The target is a DUF3833 domain-containing protein from the SAR116 cluster.

Target sequence: MAFDPCQYFDGQFKATGCFIDRKGVIRRRFDVDIVATPQANGFVLDEDFLYDDGETESRRWIVTKTADHHFTGKADGVIGEAAGYIDGNALIWRYQFALPVGKRKINIRFDDVMVEQPDGVLVNRARLTKWGIWVGDVLISFHPQK

Starting minibinder sequence: DYDDLDYSREEIERLMDLLREVVEEVERTGSYKAFRRITDRHLDIFFDVADAVFAKGKSKEIAEKYGDLLTKFLRLFVPVYVFGALRKQ

Modelled complex:
């Protein structure tokens, strides 16, 4: 059966993850508290990040189902819209994000594959590129809460 | 090729030589001190040149001469100062 994000993302989740560079060095770790709220034609994710250096960040995704197995998403910092589609047990999710660096913003492309496990854990690898140059990956797992 | 950018050929070449020096210092010693200082001062030029080479497919002379250097710059800068800079707090 295909993964259904509109049914999956309802309620609370805890996520944990890291950024790993191309040489295998862990550059940052983080936890995320997530509240997923169903909508008539999609869902909203409210994400509260806590990084291993104590910094915090919040992000809100508004995800819209545009056709069977197809989605778009908006969040502050995302260039245009994220695009997604379902491939069996996976959600393929692609976007560019403007990351602040001093007074400048740098656009990084994220290519995510989010795979639903039989127990309901969602495992995600995001491949990060700049101008087609691989700069690292994000690994993250989502754990449904009651 | 150089005419795609708002900088003189002499300025671009001087700054690429400087970038090479600080990239090689990171590779040789592991120290980011000079790299951080130079990239803080000249970040706009380094990213403008990289954008011309990688995003626009312009500046073929620069791409041939400095493409590998600009790739190294990006691969040192982004993981450490975009994603990992907060680990030093």
């Amino acid at each position: 059966m295909a993964f259904d994000p509109c049914q999956y993302f309802d309620g609370q989740f805890k996520a944990t993850g890291c950024f790993i560079d191309r040489k295998g060095v862990i550059r940052r770790r983080f936890d995320v508290d997530i509240v997923a709220t169903p909508q008539a034609n999609g869902f909203v994710l409210d994400e509260d990040f806590l990084y291993d250096d104590g910094e915090t960040e919040s992000r809100r995704w508004i995800v819209t189902k545009t056709a069977d197995h197809h989605f778009t998403g908006k969040a502050d910092g995302v260039i245009g819209e994220a695009a997604g589609y379902i491939d069996g047990n996976a959600l393929i999710w692609r976007y560019q994000f403007a990351l602040p660096v001093g007074k400048r913003k740098i656009n990084i492309r994220f290519d995510d594959v989010m795979v639903e496990q039989p127990d309901g854990v969602l495992v995600n690898r995001a491949r990060l590129t700049k101008w087609g140059i691989w700069v690292g990956d994000v690994l993250i797992s989502f754990h449904p809460q009651k | 090729d150089y005419d795609d950018l708002d900088y003189s050929r002499e300025e671009i070449e001087r700054l690429m030589d400087l970038l090479r020096e600080v990239v090689e210092e990171v590779e040789r010693t592991g120290s980011y001190k000079a790299f951080r200082r130079i990239t803080d001062r000249h970040l706009d030029i380094f990213f403008d040149v990289a954008d011309a080479v990688f995003a626009k497919g312009k500046s073929k002379e620069i791409a041939e001469k400095y493409g590998d250097l600009l790739t190294k710059f990006l691969r040192l800068f982004v993981p450490v100062y975009v994603f990992g800079a907060l680990r030093k707090q």

Every structure and change in binding described here was predicted, not measured.

Round 1 tried D40L+A55S in binder helix 3, where D40 had no lasting contact and A55 rested on target W131. Computed binding stayed about level, and the starting design was retained. In a shifted pose, L40 reached target G102 while S55 only grazed W131, so a gain and a loss may have cancelled.

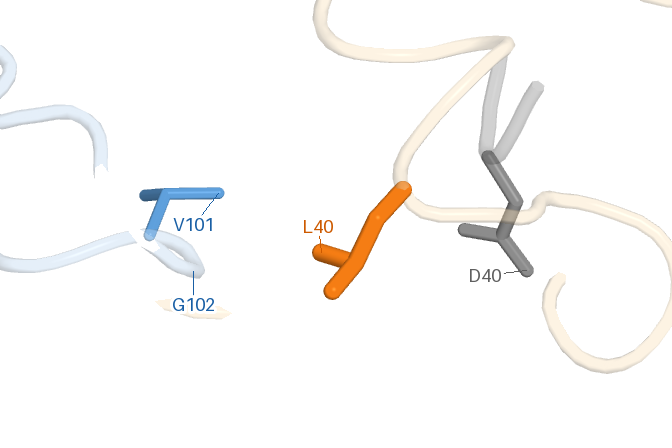
D40L beside target V101 and G102, with the old side chain gray, the new one orange and target residues blue. Here and below, any dashes link polar atoms that lie close in one sampled model; a bond that most other predictions lack is treated as absent in the text.

Round 2 made D44S+P79F. Binder D44, in helix 3, formed a salt bridge with target R104, and P79, in helix 4, lay against target F19 and D21. The variant was predicted to bind more weakly than the start and was dropped. Uncharged serine could not keep the bridge, and F79 leaned on target R27 instead of proline's partners. Either change could have been responsible.

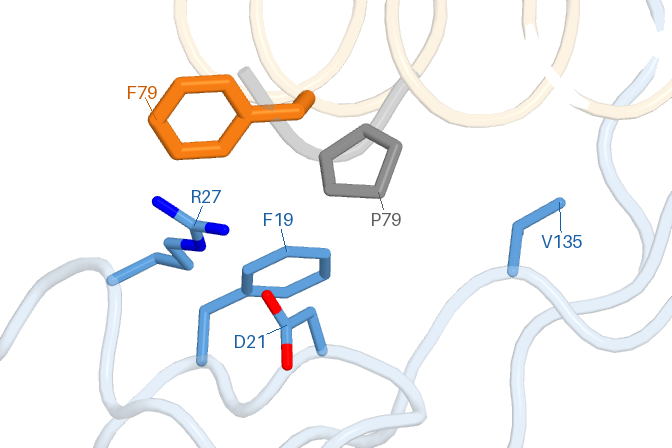
P79F with target F19, D21, R27 and V135.

Round 3 brought F35W+V82L+K88R. Binder V82, in helix 4, touched target L99 and V101, while F35 in helix 2 and K88 in the terminal loop had no regular partners. Computed binding went up, making this the best design so far. The pose shifted, L82 settled against target F97, L99 and F110, R88 brushed target P100, and W35 stayed unengaged. The longer leucine plausibly filled a hydrophobic patch better, although its effect was not isolated.

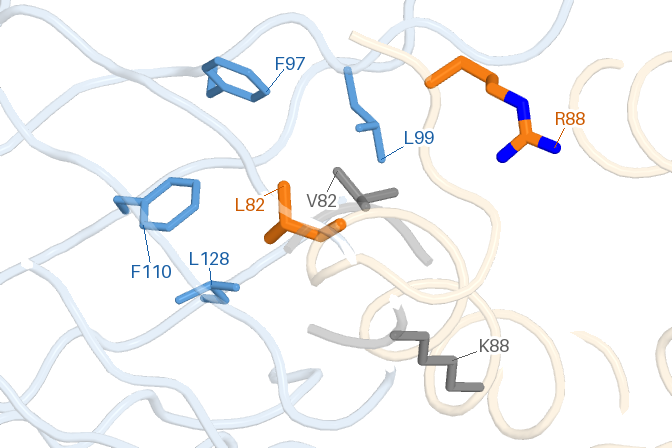
V82L and K88R with target F97, L99, F110 and L128, the old binder overlaid on the new pose.

Round 4 tested R75W+A85H. Binder R75, in helix 4, touched target V135 and the similarly positive R22 and hydrogen-bonded to the W134 backbone. Loop residue A85 made a backbone hydrogen bond to target D53. The pair was expected to hurt and was discarded. W75 preserved arginine's contacts and added target I133, but H85 merely skimmed target E55. Lost backbone bonds to target D53, R104 and R28 may have outweighed any relief from charge repulsion.

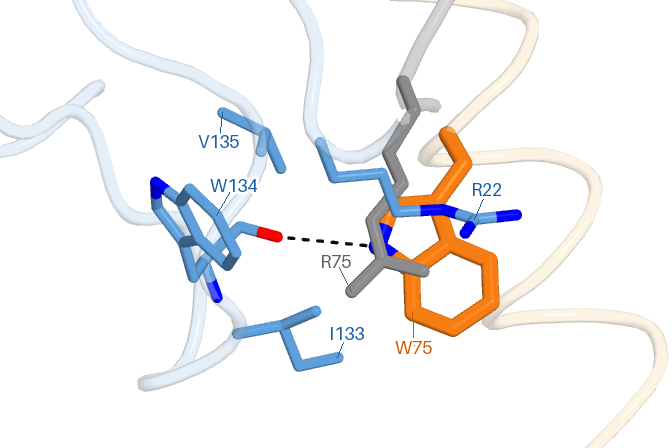
R75W among target R22, I133, W134 and V135.

Round 5 combined D40S+A85P+R87Q. Binder D40 grazed target G102, A85 bonded to target D53, and loop residue R87 paired with target E57 and touched F97 and L99, close to the positive R59. The result was a predicted loss, and nothing was kept. P85 met target E55, while S40 and Q87 had no stable partners. Losing the salt bridge probably mattered, as might proline's inability to donate a backbone hydrogen bond.

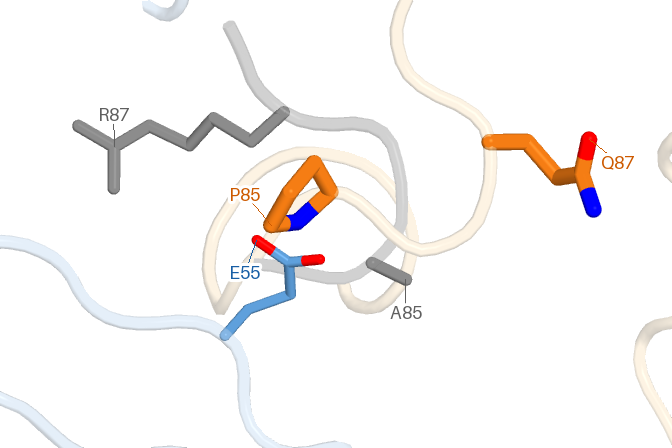
R87Q and A85P with target E55, the old binder overlaid on the new pose.

In round 6, A50K+L82Y+A85I changed a helix 3 alanine lying on target W131, the leucine on target F97, L99 and F110, and the alanine bonded to target D53. Computed binding fell steeply, and the swaps were rejected. No reliable pose emerged, so contacts could not explain the result. A charge beside the tryptophan or a bulky, polar-tipped ring in the hydrophobic patch might have fitted poorly.

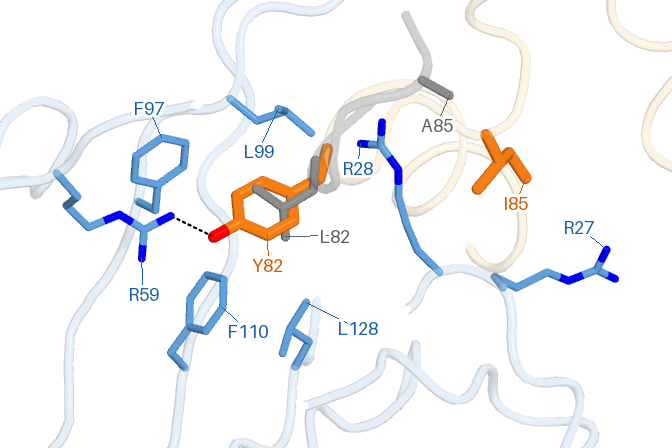
L82Y and A85I with target residues including R28, F97, L99 and F110.

Round 7 altered helix 4 with R75Y+V78W+F83M. Binder R75 contacted target R22, W134 and V135, V78 touched target F19 and V135, and F83 nestled among target F19, R28, Y51 and V138. The variant underperformed badly in silico and was dropped. Y75 hydrogen-bonded to R22, W78 spread toward target L99, I106, I108 and K130, and M83 lost V138. Backbone bonds also disappeared, suggesting that the large tryptophan, the missing phenyl ring or both had disturbed the fit.

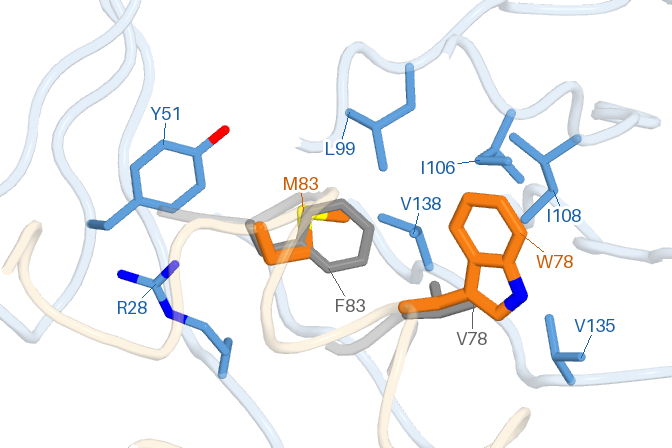
F83M and V78W with target R28, Y51, L99, I106, I108, V135 and V138.

Round 8 introduced V26A+A50L+F54L. Binder V26, in helix 1, lightly touched target R27. In helix 3, A50 and F54 both lay on target W131, with F54 also reaching I133. A large predicted loss followed, and the swaps were abandoned. Without a dependable pose the cause remained uncertain, though this and round 6 both fitted the idea that position 50 had little spare room.

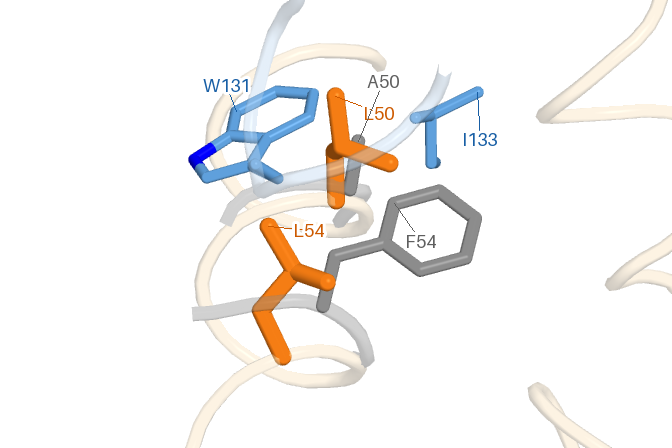
F54L and A50L with target W131 and I133, the variant overlaid on the earlier design's pose.

Round 9 tried D40F+A55V, at binder positions that only skimmed target G102 and W131, respectively. Computed binding went down, so neither was kept. F40 nevertheless lay against target V101 and G102, and V55 against W131. These contacts did not account for the decline, a reminder that added hydrophobic contact need not improve a design.

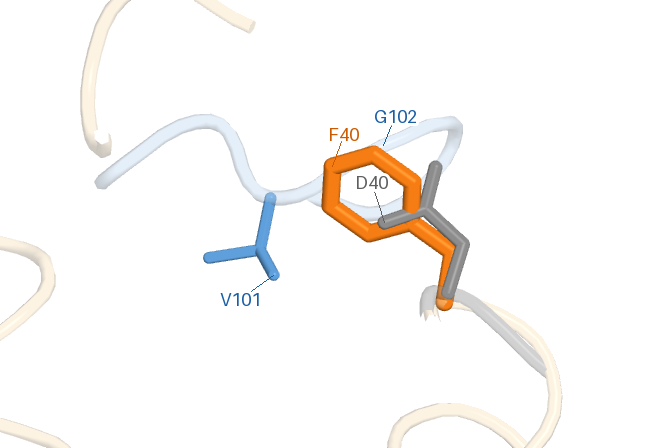
D40F next to target V101 and G102.

Round 10 paired A34P+R75V. Binder A34, in helix 2, had no consistent target partner, and R75 still contacted target R22, W134 and V135. This variant was predicted to bind more tightly and became the best design so far. V75 touched target D21, R22 and V135. P34 stayed off the target, but nearby Y32 reached target R27. A compact, neutral valine may have relieved repulsion from R22 without the bulk of the rings tried earlier, though the proline could also have contributed.

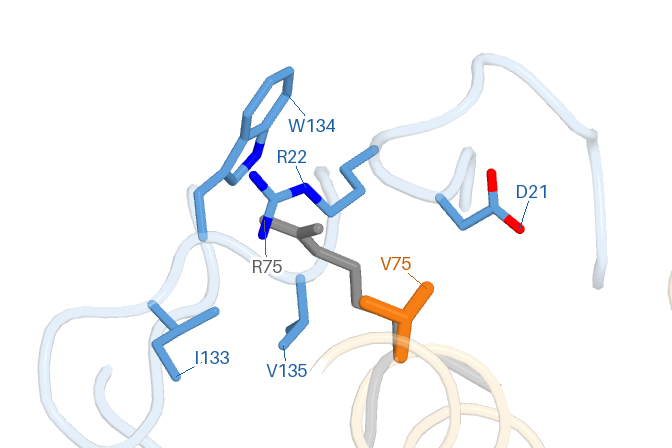
R75V with target D21, R22, I133, W134 and V135.

Round 11 made P79E+A85K. Binder P79 now sat on target F19 and R27, and A85 brushed target R28, D53 and E55. Predicted binding was far weaker, and the pair was discarded. E79 lay near the negative target D21, and K85 near the positive target R27. Each new charge thus faced its own kind, making repulsion a likely cause.

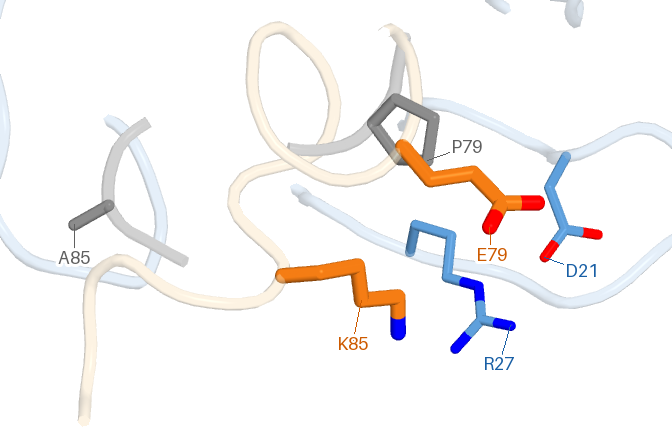
P79E and A85K with target D21 and R27, the old binder overlaid on the new pose.

Round 12 tested D44R+D48E+A85G. Both binder aspartates, in helix 3, formed salt bridges with target R104, while A85 lightly touched target R28, D53 and E55. Computed binding hardly moved, and the best design so far stood. R44 and E48 only grazed R104, and G85 kept alanine's faint contacts. The bridges apparently contributed little, as is common for charge pairs exposed to water.

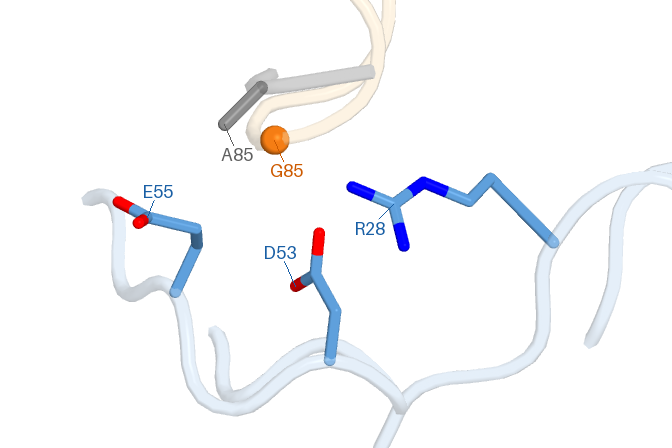
A85G near target R28, D53 and E55.

Round 13 brought F47P+L74M+F83L. Binder F47, in helix 3, touched target R104, I106 and W131. In helix 4, L74 met target K130, W131, I133 and V135, and F83 met target F19, R28, Y51 and V138. The set underperformed in silico and was left behind. M74 retained leucine's partners, but P47 lost W131 and L83 lost V138. The aromatic rings probably offered useful reach, and proline may also have strained helix 3.

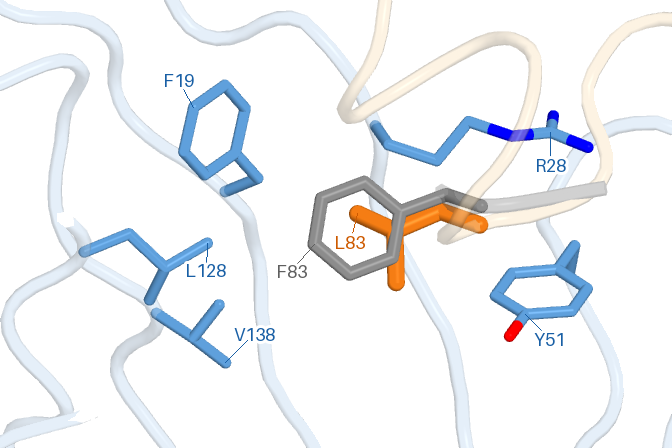
F83L with target F19, R28, Y51, L128 and V138.

Round 14 combined T71I+P79L+L86G. Binder T71, in helix 4, skimmed target R22 and I133, P79 rested on target F19 and R27, and loop residue L86 grazed target R28. A predicted gain made this the best design so far. I71 sat more firmly on R22 and I133, L79 kept proline's partners, and G86 brushed target D53. Binder F77 and F83 also picked up target I106 and L128, respectively. Better hydrophobic contact and a more regular helix without proline were plausible reasons, but could not be separated.

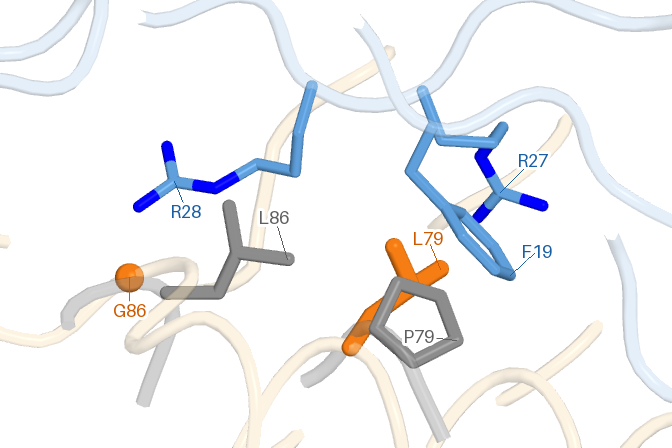
P79L and L86G with target F19, R27 and R28.

Round 15 tried L82V+A85P+R88K. Binder L82 occupied the target's F97, L99 and F110 patch, A85 touched target R28, and R88 lay along target G54 and E55, hydrogen-bonding to the G54 backbone. Computed binding dropped, and the swaps were not kept. V82 reached only L99, while P85 and K88 had no lasting contacts. This echoed round 3 in suggesting that valine was too short, although the loop changes may have shared the blame.

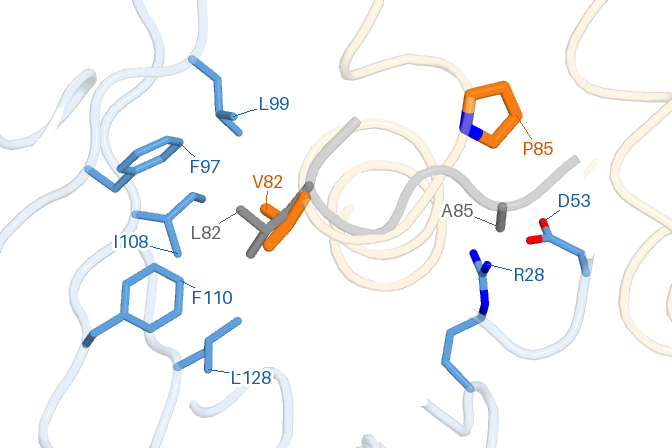
L82V and A85P with target residues including R28, F97, L99 and F110.

In round 16, D44E+L82M replaced an aspartate bridging to target R104 and the leucine on target F97, L99 and F110. Predicted binding was essentially unchanged, so D44 and L82 stayed. E44 only brushed R104, whereas M82 covered the whole patch and added target I108. A flexible hydrophobic side chain of sufficient length seemed an acceptable substitute for leucine.

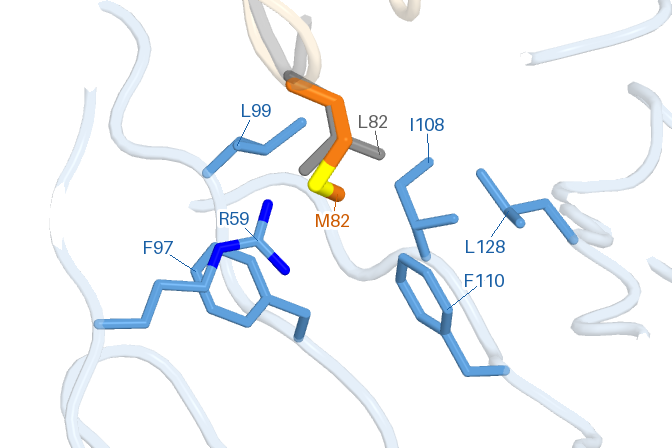
L82M amid target R59, F97, L99, I108, F110 and L128.

Round 17 introduced A55S+L74N+L82V. Binder A55 grazed target W131, L74 lay on target K130, W131 and V135, and L82 on target F97, L99 and F110. The variant was predicted to bind much more weakly and was rejected. S55 still grazed W131, but N74 kept only W131 and V82 only L99. Thinning the hydrophobic contact at both positions along helix 4 probably explained the size of the loss.

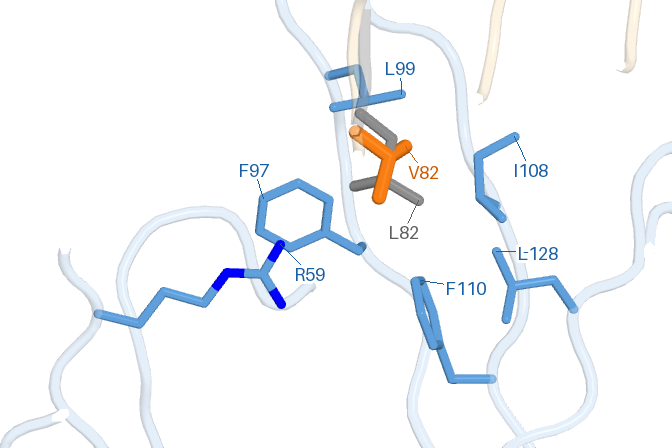
L82V with target R59, F97, L99, I108, F110 and L128.

Round 18 made K72D+R88L. Binder K72, in helix 4, sat near the likewise positive target K23, and R88 contacted target G54 and E55. The swaps were neutral in silico and were not adopted. D72 formed a salt bridge with K23, while L88 kept arginine's neighbors but lost its hydrogen bond. The effects may have offset each other, or both may have been small.

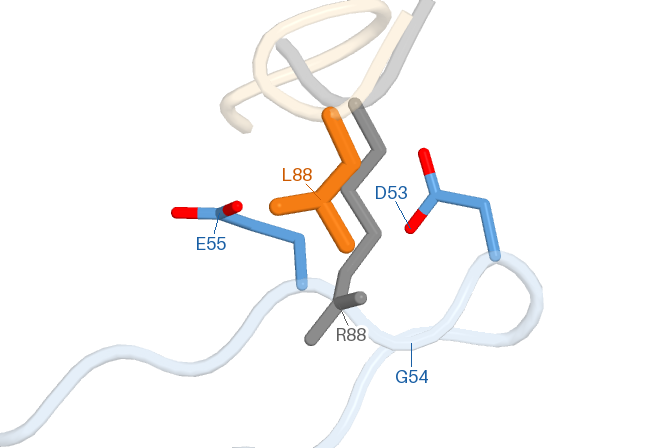
R88L beside target D53, G54 and E55.

Round 19 tested A55L+L79N, where binder A55 skimmed target W131 and L79 rested on target F19 and R27. The pair was expected to hurt binding and was dropped. L55 still made only glancing contact, and N79 left leucine's partners to hydrogen-bond with target D21. The pose shifted, and binder L43, F47 and I71 lost contacts. The new polar bond apparently did not repay the lost packing.

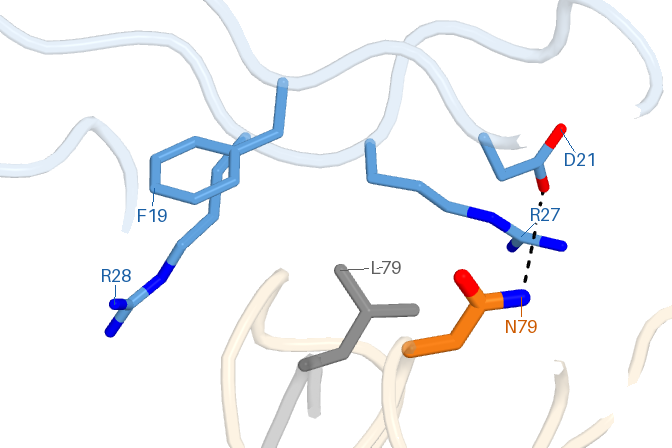
L79N with target F19, D21, R27 and R28.

The best design overall came from round 14 and carried A34P+F35W+T71I+R75V+P79L+V82L+L86G+K88R. It was predicted to bind far more tightly than the start, with a confidently modelled interface.

Final sequence: DYDDLDYSREEIERLMDLLREVVEEVERTGSYKPWRRITDRHLDIFFDVADAVFAKGKSKEIAEKYGDLLIKFLVLFVLVYLFGAGRRQ

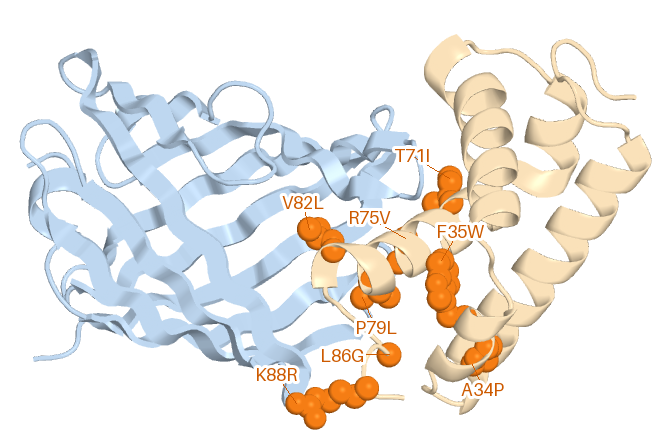
The final complex, with the target pale blue, the binder pale orange and side chains that differ from the start as orange spheres.

For this target, the predictions favored a hydrophobic face on binder helix 4. That meant leucine or methionine at 82 for target F97, L99 and F110, phenylalanine at 83 for target F19, R28, Y51, L128 and V138, leucine at 79 for target F19 and R27, and leucine at 74 for target K130, W131 and V135. Isoleucine at 71 met target R22 and I133, while compact valines at 75 and 78 met V135. In helix 3, aromatic F47 and F54 and a small A50 surrounded target W131. Salt bridges to target R104 and K23 appeared less important.

Since swaps always came in groups, each preference remained an inference. The predictions argued against shortening the side chain at 82, placing polar residues at 74 or 79, removing the rings at 47, 54 or 83, adding bulk at 50 or large rings at 75, 78 or 82, and setting like charges beside target D21 or R27.